Biochemist: A tryptophan stands out on one helix of the site. It belongs to our target, a glycosyl transferase family 28 C-terminal domain-containing protein from Alphaproteobacteria.

Target sequence: MILLTIGTMLPFDRLVRVVDRWAGVHREEEVIAQIGDRGVYEPKHMQWMRFVPPDEFAAMVDRSRLLIAHAGTGSFLLAAERARPIVLFPRLAWLGEHTSDHQLQTARWLQHKRGVHIAMTEEELPSAIAAALAQPEVVVEPIPPYAPSPFLSRLRDALLN

Starting minibinder, 88 residues: SEQDKVISLQFQGIKGLQTMVKELDGKLKKSTKKHLKFAINYLIKKIDEYGSSLKDFKKILEKLKEKVKDSKEVQKAVDIMLEEFFGN

A model of the two together, with the target as the first chain:
């Protein structure tokens, strides 16, 4: 199963539409999409829902073999935590999808990370999906353990007291 | 660049709190755990919506502090993030 998520605050009909079209051509792949509350495009070739409770969403990630997501920091962290490959597609400010180019910069920062596949345009998305599916063992690396730092020690102290 | 700094601080903030949820599992008061999980979800959501500048990230943390005012422990954790990232 391939899991698409766009987050819950901002519509991303451009990504939802491109993945839906891809699913229509690749009918052998099960795609399930979380499309948020504010978009107007309704998929024709994949199962979809607007909101998923966090516990259910984590279970869906564990059933997936590939994540497709907006290029949010949370999406990368989720892929790292659950050891999944991920395709990231950034929202673009000039298309009115975000107030800034934050996701474009996140995608550029992440583009060389193991298990991360970037599609900067709609035309690149099928190739990014194909590349990720061809290397299912190449997953996002776990975030390295830290030694305790003054910052983490301060957080621990505050939270326990 | 400033954007590289913003991304780094956002990553440290989210990861720091997520590490605490994992590390302190079974040790947190029920109320503290609830507010900590809320804070993590709030940061992820608002960073996706607004997270383009240091000023915007600081505002997100300031609003989070108000949203968790019922938990002195989580409120203090937010203050630590504000101090660490912005020198307050």
């Amino acid at each position: 199963m391939i899991l698409l998520t766009i987050g819950t605050m901002l519509p991303f009909d451009r990504l939802v539409r491109v993945v839906d079209r891809w699913a229509g051509v690749h009918r052998e792949e099960e795609v399930i999409a979380q499309i948020g509350d504010r978009g107007v495009y309704e998929p024709k070739h994949m199962q979809w829902m607007r909101f998923v409770p966090p516990d259910e969403f984590a279970a869906m990630v564990d059933r997936s073999r590939l994540l497709i997501a907006h290029a949010g920091t949370g999406s990368f962290l989720l892929a790292a935590e659950r050891a999944r490959p991920i395709v990231l597609f950034p929202r673009l400010a000039w298309l009115g999808e975000h107030t800034s180019d934050h996701q474009l910069q996140t995608a550029r920062w992440l583009q060389h990370k193991r298990g991360v596949h970037i599609a900067m345009t709609e035309e690149e998305l099928p190739s990014a999906i194909a590349a990720a599916l061809a290397q299912p063992e190449v997953v996002v690396e776990p975030i390295p353990p830290y030694a305790p730092s003054p910052f983490l020690s301060r957080l621990r102290d505050a939270l326990l007291n | 660049s400033e954007q590289d700094k913003v991304i780094s601080l956002q990553f440290q903030g989210i990861k720091g709190l997520q590490t605490m949820v994992k590390e302190l599992d079974g040790k947190l008061k029920k109320s503290t755990k609830k507010h900590l999980k809320f804070a993590i979800n709030y940061l992820i959501k608002k960073i996706d919506e607004y997270g383009s500048s240091l000023k915007d990230f600081k505002k997100i943390l300031e609003k989070l502090k108000e949203k968790v005012k019922d938990s002195k422990e989580v409120q203090k954790a937010v203050d630590i993030m504000l101090e660490e990232f912005f020198g307050n």

Structural biologist: Every structure and binding effect we discuss is computed, not measured. Each design makes substitutions in the parent, the best binder so far.

Biochemist: What does Leu28→Tyr/Lys45→Arg do?

Structural biologist: It is predicted to be harmless, with no real gain, so the parent stays. Loop residue 28 loosens its contact with target Leu159, and residue 45 leaves target Met9 to graze Thr8. Binder Ile44 settles against target Gly74, perhaps compensating.

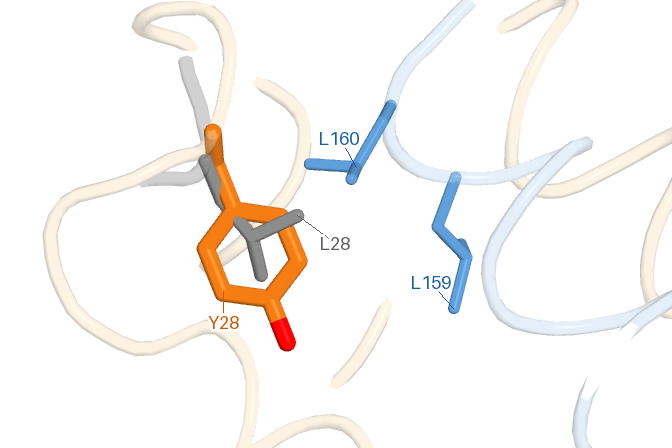
Leu28→Tyr beside target Leu159 and Leu160, with the old side chain gray, the new one orange and target residues blue. Throughout, dashed lines are the polar contacts of just the one model drawn; the text goes by what most predictions agree on, which may be fewer bonds.

Biochemist: And Glu73→Tyr/Glu83→Trp, in helix 4?

Structural biologist: The prediction is again harmless, and neither is kept. Tyr73 extends the contact with target Leu159 to Ala158 and Asn161. Trp83 gives up a salt bridge to target Arg154 and finds no steady partner. The effects may cancel, or both may be small.

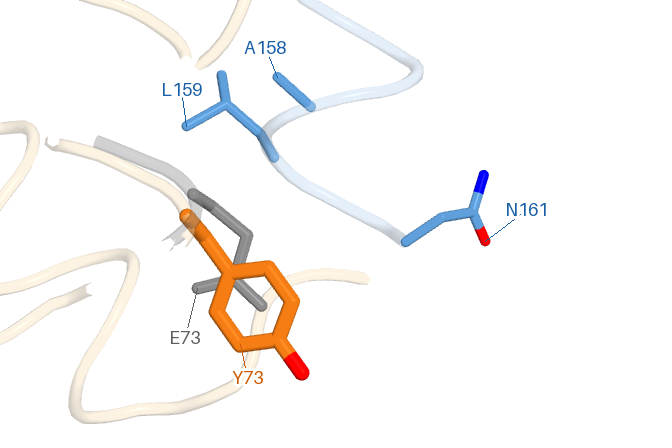
Glu73→Tyr with target Ala158, Leu159 and Asn161.

Biochemist: What about Phe11→Leu/Tyr50→Glu?

Structural biologist: This too comes out as harmless, leaving the parent unchanged. Phe11, in helix 1, lies against target Phe76, Leu77, Trp109 and Ile143, while the smaller leucine keeps only Leu77. Loop residue 50 merely brushes the target either way. The contacts don't explain why so little changes.

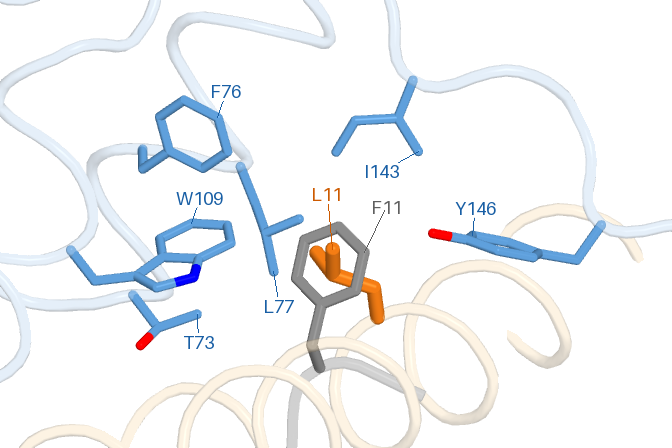
Phe11→Leu with target Thr73, Phe76, Leu77, Trp109, Ile143 and Tyr146.

Biochemist: Ile47→Asp/Ser71→Asp?

Structural biologist: That is predicted to be helpful, and it becomes the parent. Ile47, in helix 2, only grazes target His102, whereas aspartate hydrogen-bonds to His102 and to both the backbone and side chain of target Thr73. A short carboxylate plausibly suits these donors, which isoleucine cannot satisfy. Binder Phe11, Gly51 and Glu73 also gain contacts with target Leu110, Thr99 and Ala158, respectively. Loop residue 71 has no steady contact before or after, so Asp47 is the likelier cause, though it is not isolated.

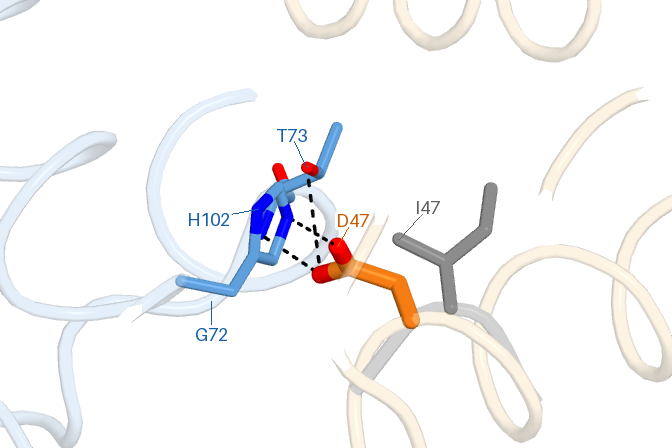
Ile47→Asp with target Gly72, Thr73 and His102.

Biochemist: How does Leu24→Met/Glu73→Asp fare?

Structural biologist: The prediction is harmful. In helix 1, Met24 retains target Leu159 and Leu160 but loses Arg156. The shorter Asp73 hydrogen-bonds to target Asn161 but no longer reaches Ala158, and binder Ala77 leaves target Leu159. Looser packing along this target helix may outweigh the new bond.

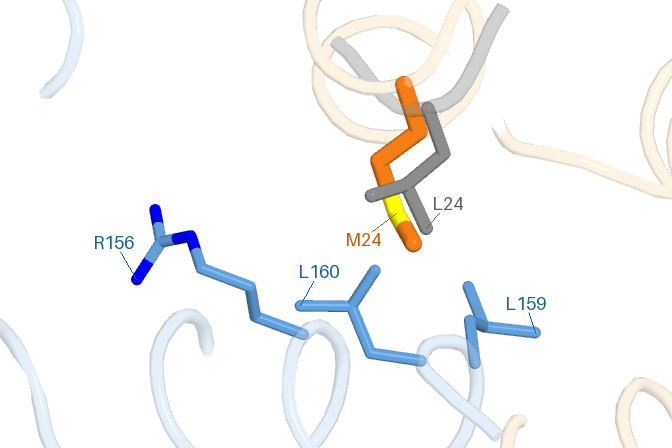
Leu24→Met with target Arg156, Leu159 and Leu160.

Biochemist: Leu36→Gly/Phe85→His?

Structural biologist: Those are predicted to be very harmful, and the binder cannot be placed reliably. In the parent, Leu36 rests on target Leu159 and Phe85 on target Phe151. Glycine removes a hydrophobic side chain and may destabilize helix 2, while histidine is a more polar ring. Either could be responsible.

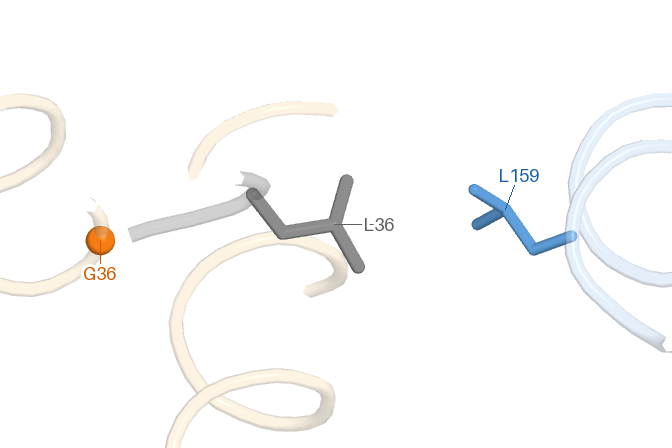
Leu36→Gly near target Leu159, with the variant laid onto the parent's pose.

Biochemist: What happens with Ile7→Val/Ser52→Gln?

Structural biologist: A very harmful effect is predicted. In helix 1, valine keeps target Trp109 but trades Gln105 for Thr106, and binder Ser8 also meets Trp109. Loop residue 52 only skims the target in both forms. Farther away, binder Glu73 loses target Ala158 and Asn161. The binder may shift, but these modest changes don't account for so large a loss.

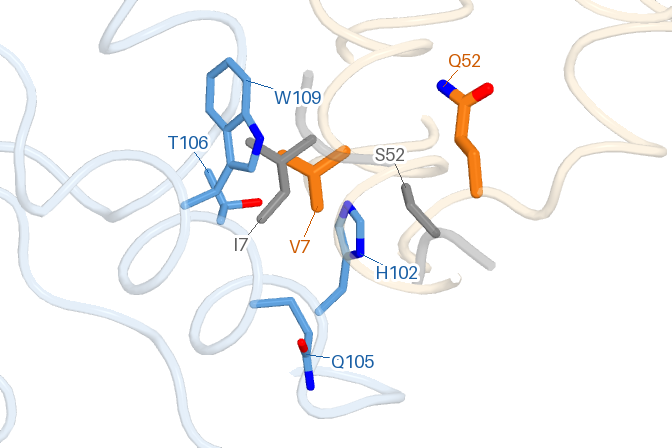
Ile7→Val/Ser52→Gln with target His102, Gln105, Thr106 and Trp109.

Biochemist: And Gln3→Ile/Phe11→Tyr, both in helix 1?

Structural biologist: Together they are predicted to be harmful. Residue 3 moves from target Gln105 to Trp109. Tyr11 keeps target Leu77 but exchanges Thr73, Phe76, Trp109 and Leu110 for Ile143 and Tyr146. Binder Gly51 also loses its backbone hydrogen bond to target Thr99. Since leucine sheds contacts harmlessly in an earlier parent, the trouble could be fitting a hydroxyl into this greasy patch, or it could be Ile3.

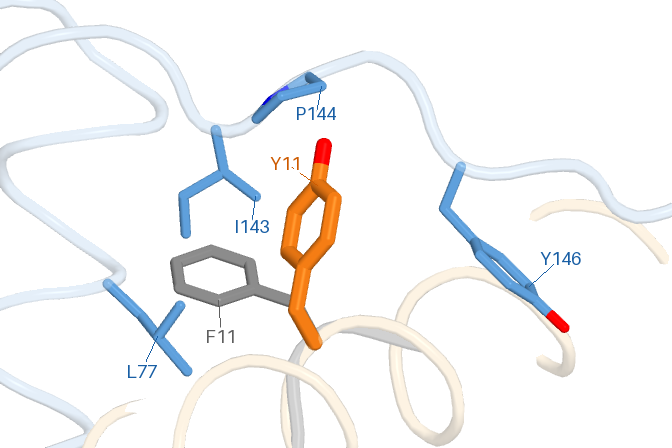
Phe11→Tyr with target Leu77, Ile143, Pro144 and Tyr146, the old binder laid onto the new pose.

Biochemist: What of Lys15→Ile/Ser52→Glu?

Structural biologist: The pair is predicted to be helpful and gives us a new parent. Lys15, in helix 1, has no steady contact in the outgoing parent, but isoleucine nestles against target Leu77 and Ile143, matching their hydrophobic character. Glu52 replaces glancing contacts with a hydrogen bond to the backbone of target Asp101. Both may contribute, even though binder Gly51 loses its bond to target Thr99.

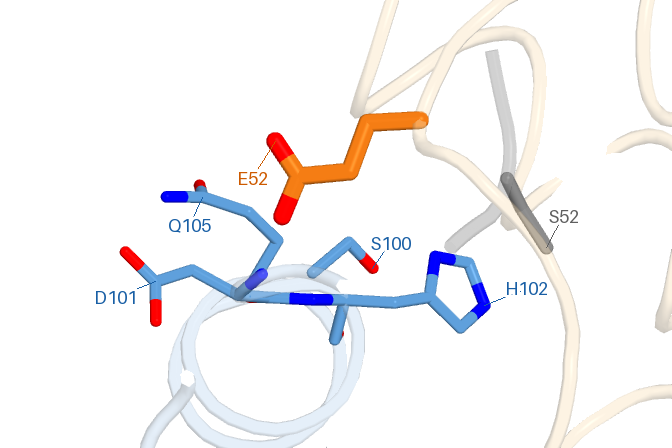
Ser52→Glu with target Ser100, Asp101, His102 and Gln105.

Biochemist: Gln10→Tyr/Glu49→Lys?

Structural biologist: Harmful, by the prediction. Tyr10, in helix 1, leans on target His102 where glutamine makes a hydrogen bond. In helix 2, Glu49 lies against target Met9, whereas lysine only brushes Met9, His98 and Thr99. Binder Glu52 gains a hydrogen bond to target Thr99, apparently too little to compensate.

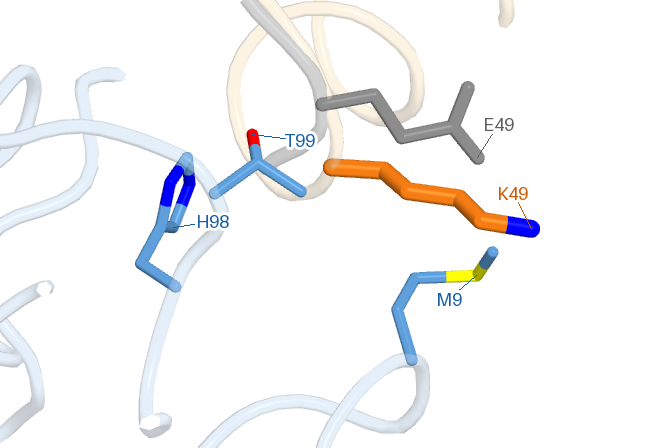
Glu49→Lys with target Met9, His98 and Thr99.

Biochemist: How about Tyr50→Thr/Glu52→Lys, in the loop?

Structural biologist: This design is predicted to be harmful. Tyr50 now rests against target His102, and threonine loses that contact. Lys52 touches His102 but cannot accept glutamate's hydrogen bond from the target Asp101 backbone. Binder Gln10 loses its bond to His102 as well, so the cost may lie in a thinner polar network.

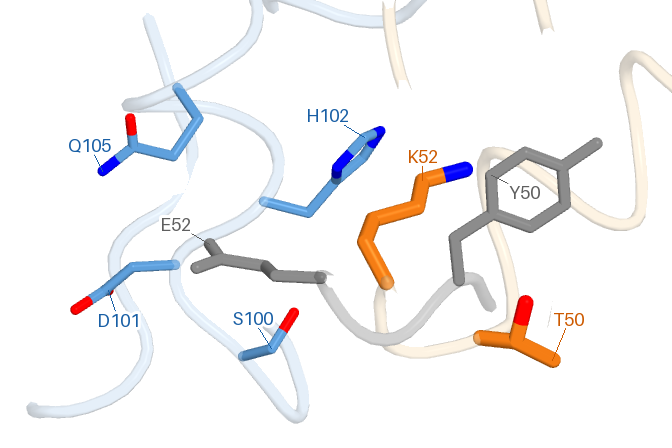
Tyr50→Thr/Glu52→Lys with target Ser100, Asp101, His102 and Gln105.

Biochemist: Glu49→Pro/Phe85→Ile?

Structural biologist: Here the predicted effect is very harmful. Pro49 still meets target Met9, but proline lacks a backbone NH and may distort helix 2. Ile85 has no steady contact, where phenylalanine meets the ring of target Phe151. The two effects cannot be separated.

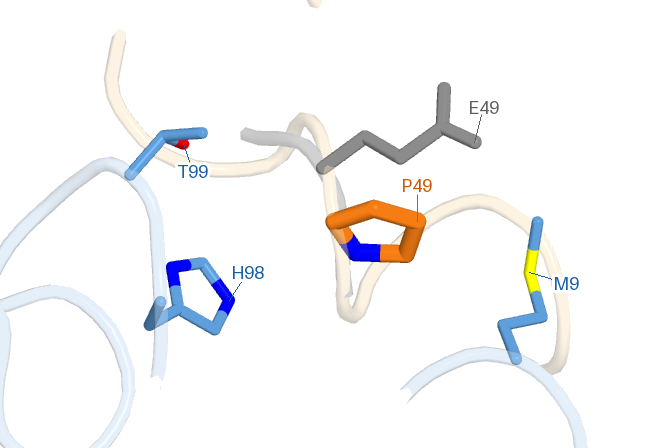
Glu49→Pro with target Met9, His98 and Thr99.

Biochemist: And Ile14→Ala/Glu49→Pro?

Structural biologist: That is also predicted to be very harmful, with no trustworthy placement of the binder. Alanine removes most of the helix 1 side chain that covers target Leu77, and proline again replaces the glutamate beside target Met9. Both proline designs fare badly, which casts suspicion on it, but each carries another substitution.

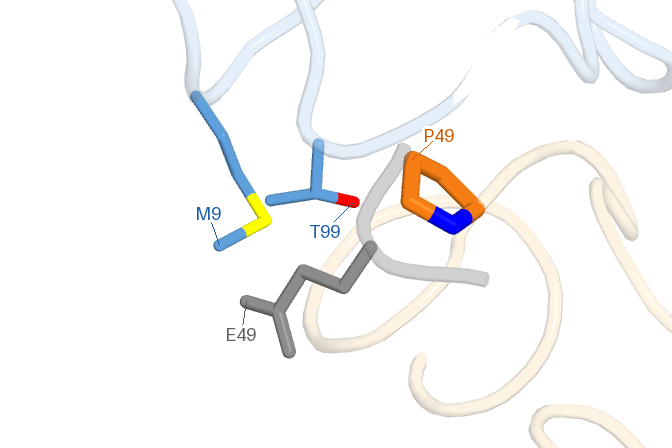
Glu49→Pro near target Met9 and Thr99, with the variant laid onto the parent's pose.

Biochemist: What does Ile44→Tyr/Tyr50→His do?

Structural biologist: The prediction makes it very harmful. Ile44, in helix 2, just grazes target Gly74, while tyrosine presses on Gly74 and Leu77. His50 leaves target His102 and only skims His98 and Thr99. The bulky Tyr44 may crowd the interface, or Tyr50 may matter more than in the starting design, where glutamate is tolerated.

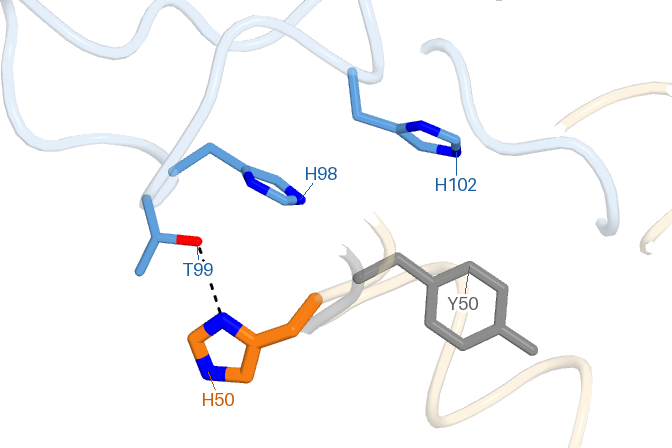
Tyr50→His with target His98, Thr99 and His102.

Biochemist: And Ile15→Lys/Asp71→Ser?

Structural biologist: Restoring those starting residues is predicted to be harmful. Lys15 touches target Ile143 and Tyr146 but gives up Leu77. Binder Leu17 gains target Leu155, while binder Glu73 loses target Ala158. Residue 71 still has no steady contact, which points toward Ile15's hydrophobic fit, though an indirect role for Asp71 remains possible.

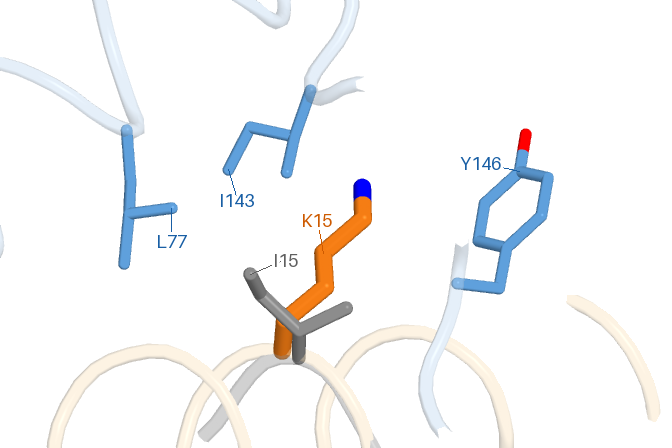
Ile15→Lys with target Leu77, Ile143 and Tyr146.

Biochemist: Which design is best overall?

Structural biologist: The one carrying Lys15→Ile/Ile47→Asp/Ser52→Glu/Ser71→Asp. It is predicted to be far better than the start, with a confidently modelled interface.

Final sequence: SEQDKVISLQFQGIIGLQTMVKELDGKLKKSTKKHLKFAINYLIKKDDEYGESLKDFKKILEKLKEKVKDDKEVQKAVDIMLEEFFGN

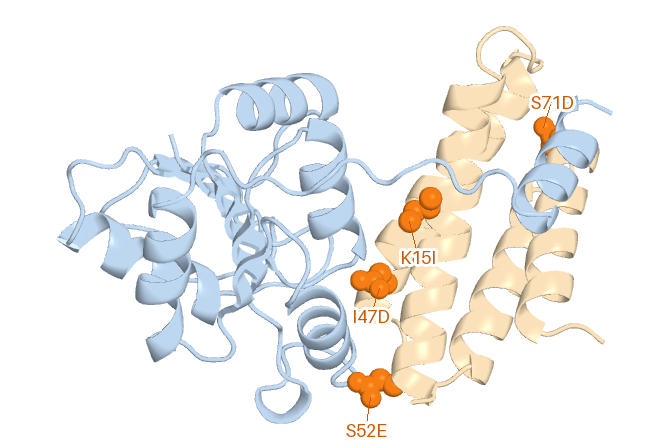
The whole final complex, with the target pale blue, the binder pale orange and side chains that differ from the start as orange spheres.

Biochemist: So what does this target want from a binder?

Structural biologist: The predictions favor hydrophobic side chains on two patches. Binder Ile7, Phe11, Ile14 and Ile15 cover the region around target Leu77, Trp109 and Ile143. Binder Met20, Leu24, Leu36, Ile80 and Phe85 line the target helix bearing Phe151, Leu155 and Leu159, with salt bridges to its arginines alongside.

At the polar part of the site, they favor hydrogen-bonding partners: binder Asp47 for target Thr73 and His102, Glu52 for the Asp101 backbone and Gln10 for His102, with binder Tyr50 resting against that histidine.

With the caution that every substitution comes paired, they disfavor proline at binder position 49, lysine at 15, 49 or 52, tyrosine at 11 or 44, smaller side chains at 7, 14 or 36, and losing the phenyl ring at 85.